# Design review: a nanobody against a helix-turn-helix protein

The target is a helix-turn-helix domain-containing protein from Mycobacteriales, possibly one domain of a longer chain. The modelled site spans helices, strands and loops, and includes a stretch rich in arginine and lysine.

Target sequence: MSENQNSDLAAALATLLAAVGQNQPPAPAAPVTMLTVAETAEMLRCSESLIYAQLKDGRIKGVKVGRRRLIPMREIDRLIAGDVAA

Starting nanobody, 120 residues: QVQLQESGGGLVQAGGSLRLSCAASGSISSFDSMDWDRQAPGKQRELVATIFGDDTTDYADSVKGRFTISRDNAKNTVYLQMNSLKPEDTAVYYCNAGKEKTLTNPIDYWGQGTQVTVSS

This is the structural model for those sequences.
């Protein structure tokens, strides 16, 4: 349990380091509850096209907020935890 | 850097139909949303219809059941099929494409607008 939380902290620090090194705004300090498609793709290190395909397939459940299509962090956590028990 | 070009507006009798088109200079699959807004003289702009990157759609109550938004990724074009038109649908119709890198940094591209006039 605590070993995995240390890995999450290391991943968060690596993300912050990458953002600073690329002349980008710093990553948020607080936990993020909703993500854009671009943020999701960056976090999962995949293309935005893949994220849209998975939203379309229903493998990722999105939320509509006004003119915005957002992905709850709990969906990302579910994908990472993985129903890979096949 | 993306340009949007509306077409298909014009004069139509009440009860008639029109199809608006919005052609993009780049791939529309890269946007988070494509919208149609309208603005009648002396009124505030209102959102009419939205299509999202996963093809989910949403409509204003005033047009639900009469208007249909769709897209053709191969032609980089978004359409608004308008049926059972009413004089109160008379407005300039604008196409919008939205992309959000972060929640606090939205980028919108707007077309020039196309006039729709519905006569009684």
């Amino acid at each position: 349990m605590s070993e995995n939380q240390n890995s999450d902290l290391a991943a968060a620090l690596a993300t912050l380091l990458a953002a600073v090194g690329q002349n980008q705004p710093p990553a948020p300090a607080a936990p993020v509850t909703m993500l854009t498609v671009a943020e999701t793709a960056e976090m999962l290190r995949c293309s935005e096209s893949l994220i849209y395909a998975q939203l379309k397939d229903g493998r990722i459940k999105g939320v509509k907020v006004g003119r915005r299509r957002l992905i709850p962090m709990r969906e990302i956590d579910r994908l990472i935890a993985g129903d890979v028990a096949a | 850097q993306v340009q949007l070009q509306e077409s298909g507006g014009g004069l139509v009798q009440a009860g008639g139909s029109l199809r608006l088109s919005c052609a993009a200079s780049g791939s529309i699959s890269s946007f988070d949303s494509m919208d149609w807004d309208r603005q009648a003289p002396g009124k505030q702009r209102e959102l009419v219809a939205t299509i999202f990157g996963d093809d989910t759609t949403d409509y204003a109550d005033s047009v639900k059941g009469r208007f249909t938004i769709s897209r053709d990724n191969a032609k980089n074009t978004v359409y608004l099929q308008m049926n059972s038109l009413k004089p109160e649908d008379t407005a300039v119709y604008y196409c919008n494409a939205g992309k959000e890198k972060t929640l606090t940094n939205p980028i919108d591209y707007w077309g020039q607008g196309t006039q729709v006039t519905v006569s009684s």

Residues are numbered sequentially along each chain, not by an antibody scheme, and every mutation is in the binder. All structures and binding changes here are computational predictions, not observations. The starting design, which has no reliable placement on the target, is the first running best.

## 1. Glu100Asp

If Glu100Asp is made, the binder is predicted to bind the target better. A defined complex emerges, in which Asp100 of CDR3 rests against target Thr36 and forms a salt bridge with target Arg68. The charge is unchanged, so the shorter side chain probably positions its carboxylate better. The mutation is carried forward.

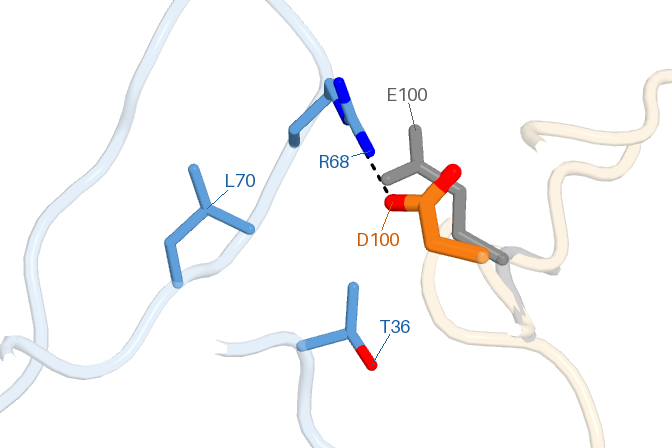
Glu100Asp, with the old side chain in gray, the new one in orange, and target Thr36, Arg68 and Leu70 in blue. These views use one predicted model apiece and draw its polar contacts as dashes; the discussion ignores those that don't recur across predictions.

## 2. Ser33Leu

The Ser33Leu variant is predicted to bind less tightly than the running best. Ser33 in CDR1 hydrogen-bonds to the backbone of target Arg67, whereas the variant cannot be placed reliably. Leucine lacks the hydroxyl and may be too bulky for so close an approach. Ser33 stays.

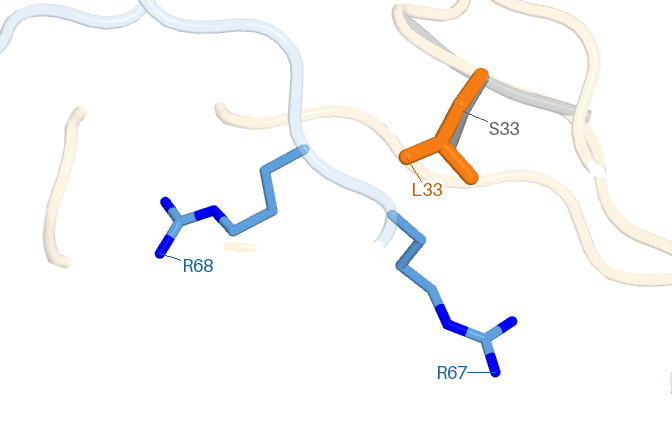
Ser33Leu laid onto the earlier design's pose, with target Arg67 and Arg68.

## 3. Leu103Pro

The computed binding outcome for Leu103Pro, compared with the running best, is a loss. Leu103 in CDR3 lies against target Leu70, and its backbone hydrogen-bonds to target Glu39 and Arg68. With proline, the binding geometry becomes uncertain. Proline has no amide hydrogen and restricts the backbone, which plausibly disrupts this pairing. Leu103 is retained.

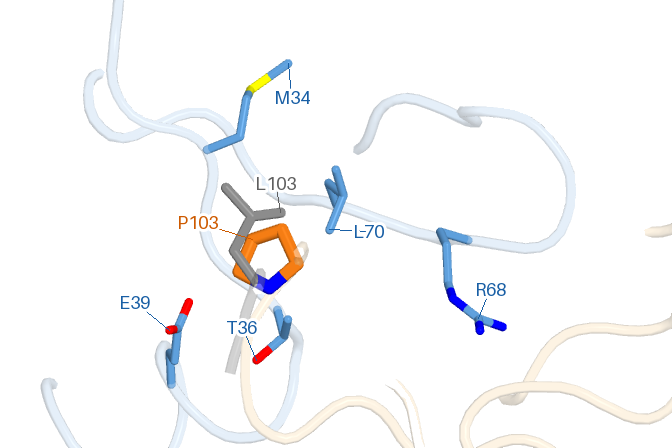
Leu103Pro with target Met34, Glu39, Arg68 and Leu70.

## 4. Asp54Glu

For Asp54Glu, the predicted binding verdict is unfavorable. Asp54 in CDR2 nestles against target Tyr52, Leu55 and Lys56 and forms a salt bridge with target Arg69. Glutamate keeps the charge but yields no dependable complex, suggesting little room for an extra methylene. The running best stands.

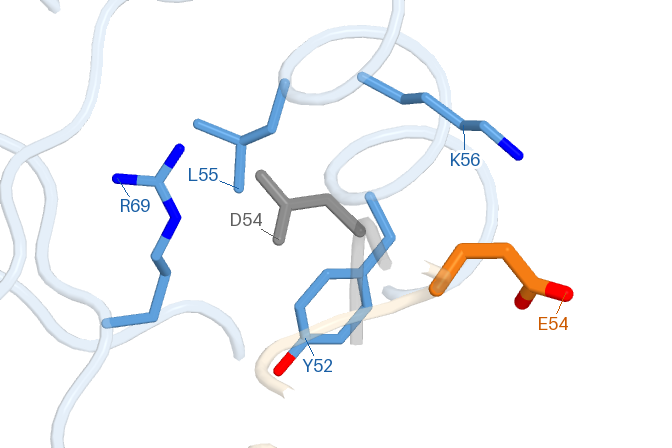
Asp54Glu laid onto the earlier pose, with target Tyr52, Leu55, Lys56 and Arg69.

## 5. Phe52Ile

If Phe52Ile is made, the binder is expected to bind far worse. Phe52 in CDR2 sits against target Lys64, Arg67, Arg68 and Arg69, and the variant has no clear docking position. A flat aromatic ring suits long, positively charged side chains, and branched isoleucine probably cannot supply the same surface. Phe52 stays.

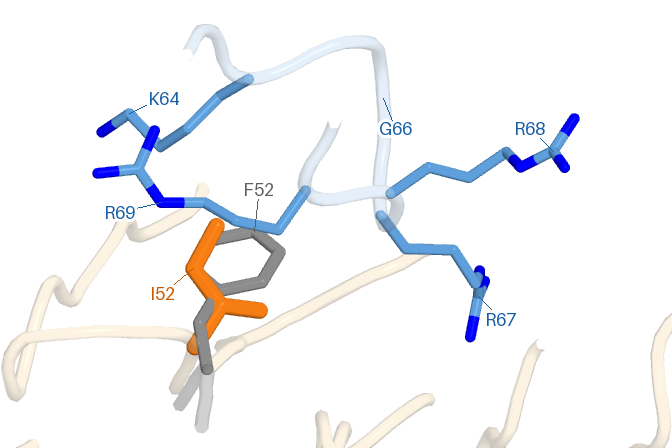
Phe52Ile laid onto the earlier pose, with target Lys64 and Gly66 through Arg69.

## 6. Thr102Ser

The Thr102Ser variant is predicted to bind more tightly than the running best. Thr102 in CDR3 only grazes target Thr36, Glu39 and Arg68. Ser102 settles against target Glu39 and hydrogen-bonds through its backbone to target Arg68. Removing the methyl group may let the loop sit closer. The mutation joins Glu100Asp in the running best.

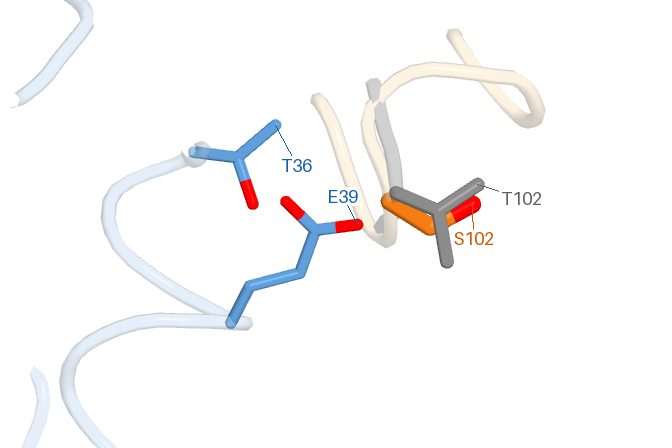
Thr102Ser with target Thr36 and Glu39.

## 7. Thr56Ser+Asp58Tyr

The modelled binding outcome for Thr56Ser+Asp58Tyr, against the running best, is a loss. In CDR2, residue 56 brushes target Lys64 and Arg69 both before and after. Asp58 lies against target Lys64, whereas Tyr58 finds no consistent partner. Losing an acid beside a lysine may be costly, though this variant alone cannot separate the mutations. The pair is dropped.

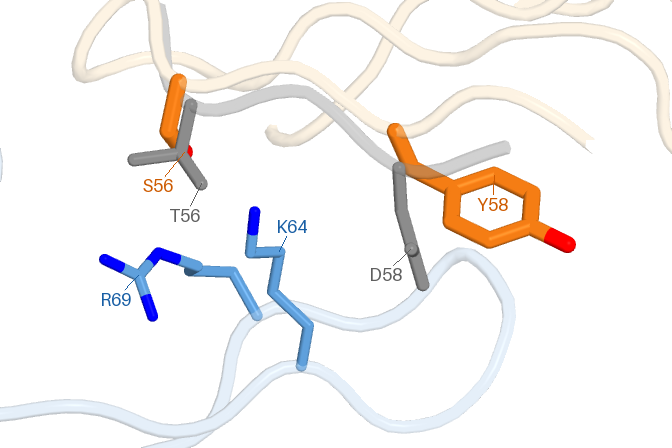
Thr56Ser+Asp58Tyr with target Lys64 and Arg69.

## 8. Thr56Ser

For Thr56Ser alone, the predicted binding verdict is favorable. Serine, like threonine, makes only glancing contact with target Lys64 and Arg69, so the contacts do not explain the gain. The result does point to Asp58Tyr as the liability in the previous pair. Thr56Ser is carried forward with Glu100Asp and Thr102Ser.

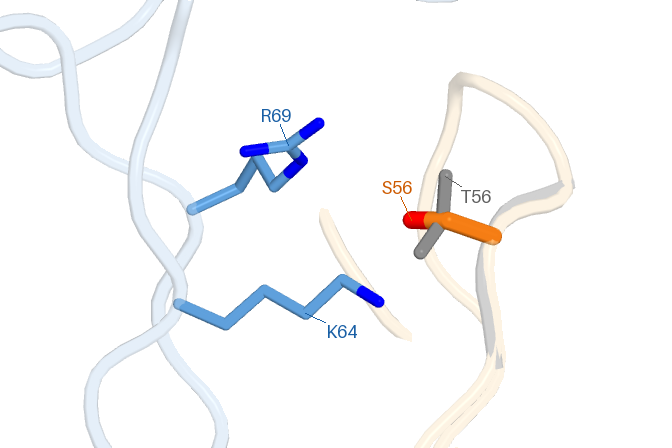
Thr56Ser, with the earlier binder laid onto the new pose beside target Lys64 and Arg69.

## 9. Phe52Met+Gly53Glu

If Phe52Met+Gly53Glu is made, the binder is predicted to bind far worse. In the running best, Phe52 meets the target's basic stretch while its CDR2 neighbor Gly53 skims target Tyr52. The variant cannot be positioned with confidence. Methionine gives up the ring and glutamate adds bulk and charge, so either or both could be responsible. Neither is kept.

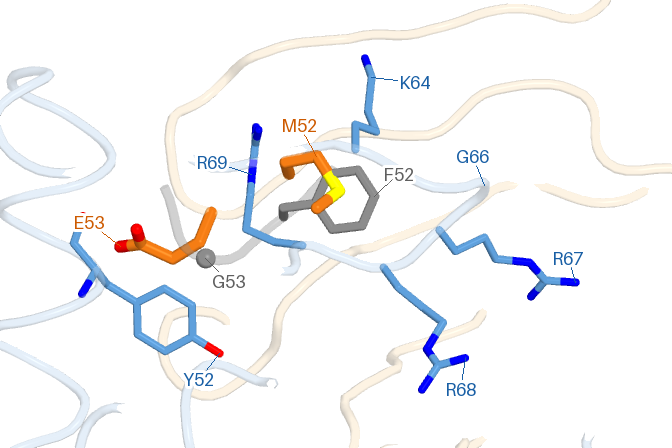
Phe52Met+Gly53Glu with target Tyr52, Lys64 and Gly66 through Arg69.

## 10. Phe52Gln

The Phe52Gln variant is computed to bind far less tightly than the running best. The ring's close packing gives way to faint contact with target Lys64 and Gly66 through Arg69. Elsewhere, binder Ser33 loses its hydrogen bond to target Arg67, binder Leu47 leaves target Gly66, and binder Thr57 loses its backbone hydrogen bond to target Lys64. The ring appears to seat the surrounding interface, and it is retained.

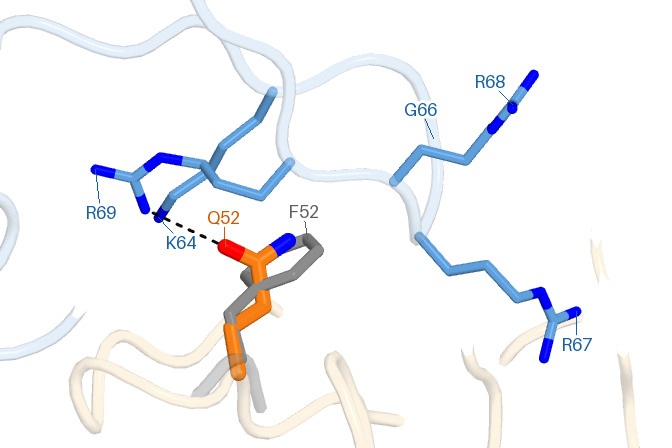
Phe52Gln with target Lys64 and Gly66 through Arg69.

## 11. Asp54Glu

The predicted binding outcome for Asp54Glu, now in a running best containing Ser56 and Ser102, is a large loss. Asp54 still pairs with target Arg69 beside the target helix, and glutamate again leaves the complex ill-defined. The intervening mutations do not seem to make room for it, so Asp54 stays.

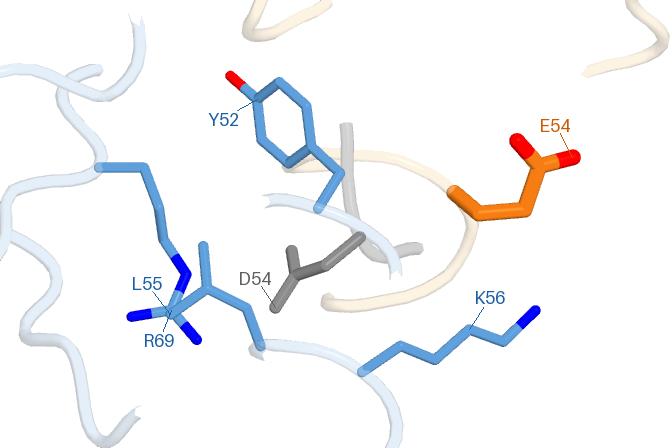
Asp54Glu laid onto the earlier pose, with target Tyr52, Leu55, Lys56 and Arg69.

## 12. Asp32Ile

For Asp32Ile, the computed binding verdict is strongly unfavorable. Asp32 in CDR1 sits near the like charge of target Glu48, but it also touches and hydrogen-bonds to target Tyr52. Ile32 holds no lasting contact. Binder Phe31 gains packing against target Ser49 and Tyr52, while binder Ser102 and Leu103 lose their contacts with target Glu39. This rearrangement and the lost hydrogen bond to the tyrosine apparently outweigh any relief of repulsion. Asp32 is kept.

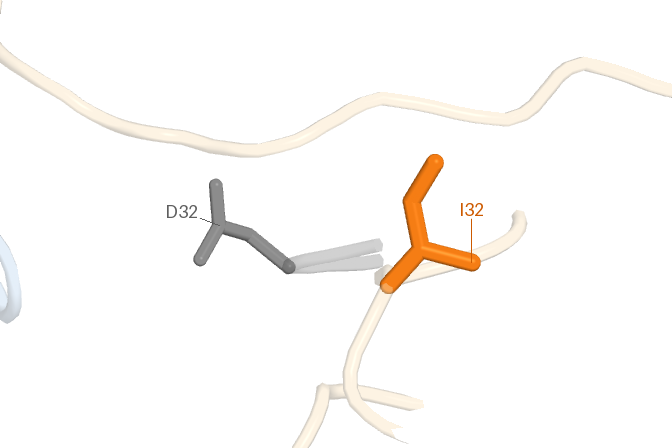
Asp32Ile, with the earlier binder laid onto the new pose.

## 13. Phe52Arg

If Phe52Arg is made, the binder is expected to bind far worse. No trustworthy complex remains once arginine replaces the ring that meets target Lys64 and Arg67 through Arg69. Charge repulsion may contribute, but neutral replacements also fare badly, so loss of the ring is the likelier shared cause. Phe52 stays.

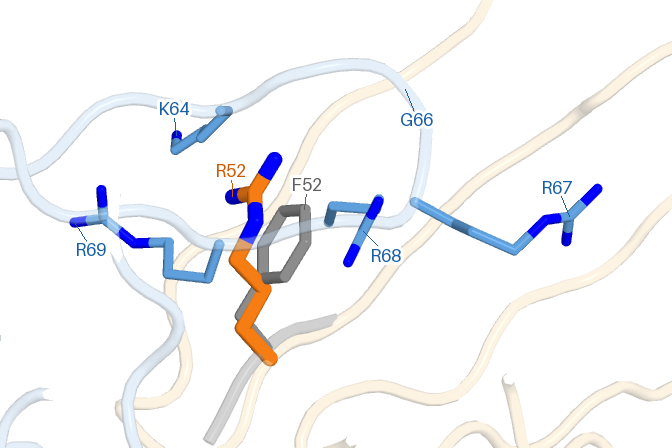
Phe52Arg laid onto the earlier pose, with target Lys64 and Gly66 through Arg69.

## 14. Asp54Pro

The Asp54Pro variant is predicted to bind far less tightly than the running best. Its placement is unresolved. Proline cannot reproduce the salt bridge to target Arg69, and it may also distort CDR2 where the loop meets the target helix. The mutation is dropped.

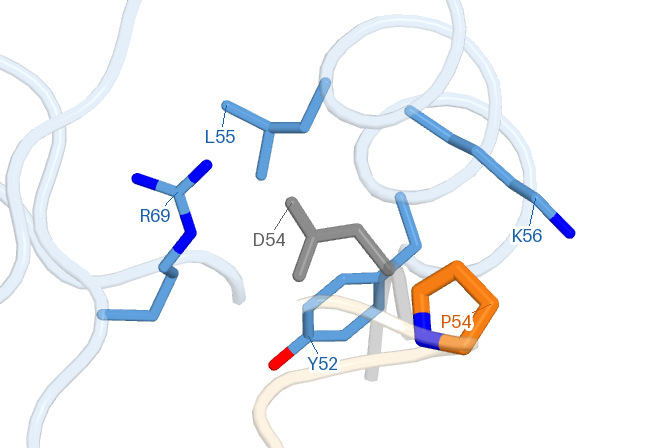
Asp54Pro laid onto the earlier pose, with target Tyr52, Leu55, Lys56 and Arg69.

## 15. Asp54Gly

The modelled binding outcome for Asp54Gly, against the running best, is a large loss. Glycine removes the side chain that links the target helix with target Arg69, and no convincing complex results. Together with glutamate and proline, this suggests that the position needs both the charge and the short reach of aspartate. Asp54 is retained.

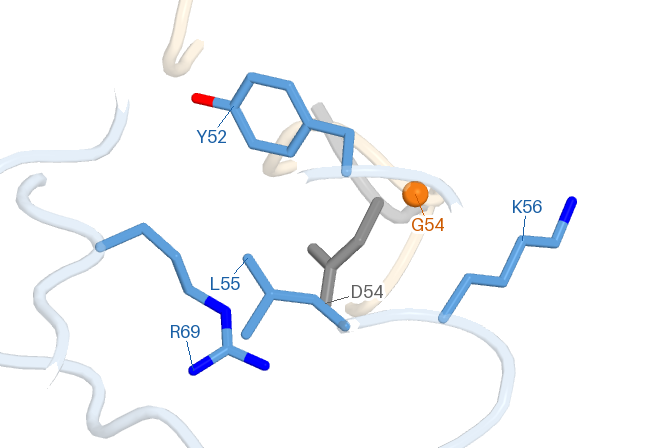
Asp54Gly laid onto the earlier pose, with target Tyr52, Leu55, Lys56 and Arg69.

## 16. Asp58Asn+Pro106Arg

For Asp58Asn+Pro106Arg, the predicted binding verdict is favorable. In the current running best, neither Asp58 in CDR2 nor Pro106 in CDR3 keeps a consistent target contact. Asn58 lightly touches target Lys64 and Gly66. Arg106 lies against target Arg67 and hydrogen-bonds to its backbone, despite their like charges. Binder Asp35 and Asp37, which pair with that target arginine, may offset the repulsion. Neither mutation is tested alone, so the credit belongs to the pair, and both are kept.

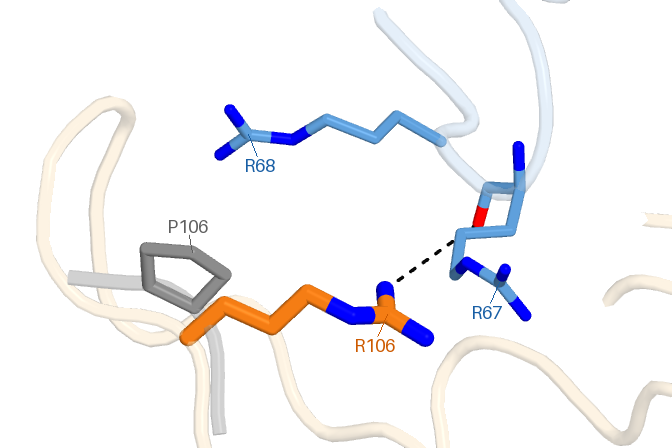
Pro106Arg with target Arg67 and Arg68.

## The resulting design

The overall best is Thr56Ser+Asp58Asn+Glu100Asp+Thr102Ser+Pro106Arg. It is predicted to bind far better than the start, with a confidently modelled interface.

Final sequence: QVQLQESGGGLVQAGGSLRLSCAASGSISSFDSMDWDRQAPGKQRELVATIFGDDSTNYADSVKGRFTISRDNAKNTVYLQMNSLKPEDTAVYYCNAGKDKSLTNRIDYWGQGTQVTVSS

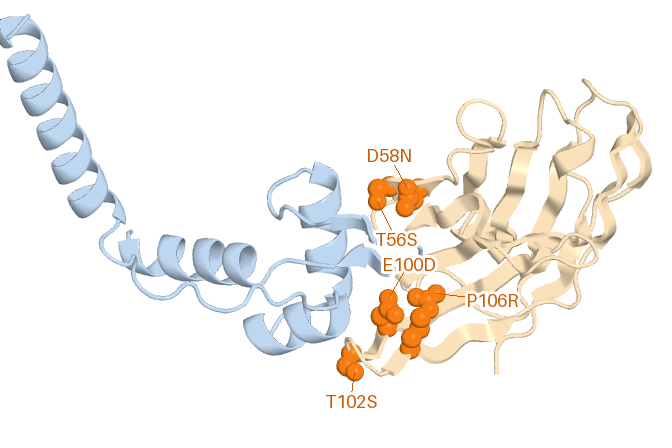
The whole final complex, with the target in pale blue, the binder in pale orange and the side chains that differ from the start as orange spheres.

## What this target wants from a binder

The predictions favor an aromatic ring at binder position 52 against the target's basic stretch, supported by short acids. Binder Asp54 pairs with target Arg69 and binder Asp100 with target Arg68, and aspartate outperforms glutamate at both. Other modelled salt bridges are untested by mutation: binder Asp35 and Asp37 to target Arg67, binder Asp55 to target Lys56, and binder Lys99 to target Glu48.

Small polar side chains are favored around this core, with serine at binder positions 33, 56 and 102 and aspartate at 32. In the final complex, binder Ser56 hydrogen-bonds to target Arg69. Binder Leu103 supplies backbone hydrogen bonds and a hydrophobic contact with target Met34 and Leu70, while binder Asn58 and Arg106 are favored as a pair.

The predictions argue most strongly against replacing binder Phe52 or Asp54, or trading Asp32 for isoleucine. They also disfavor leucine at binder position 33, proline at 103 and probably tyrosine at 58.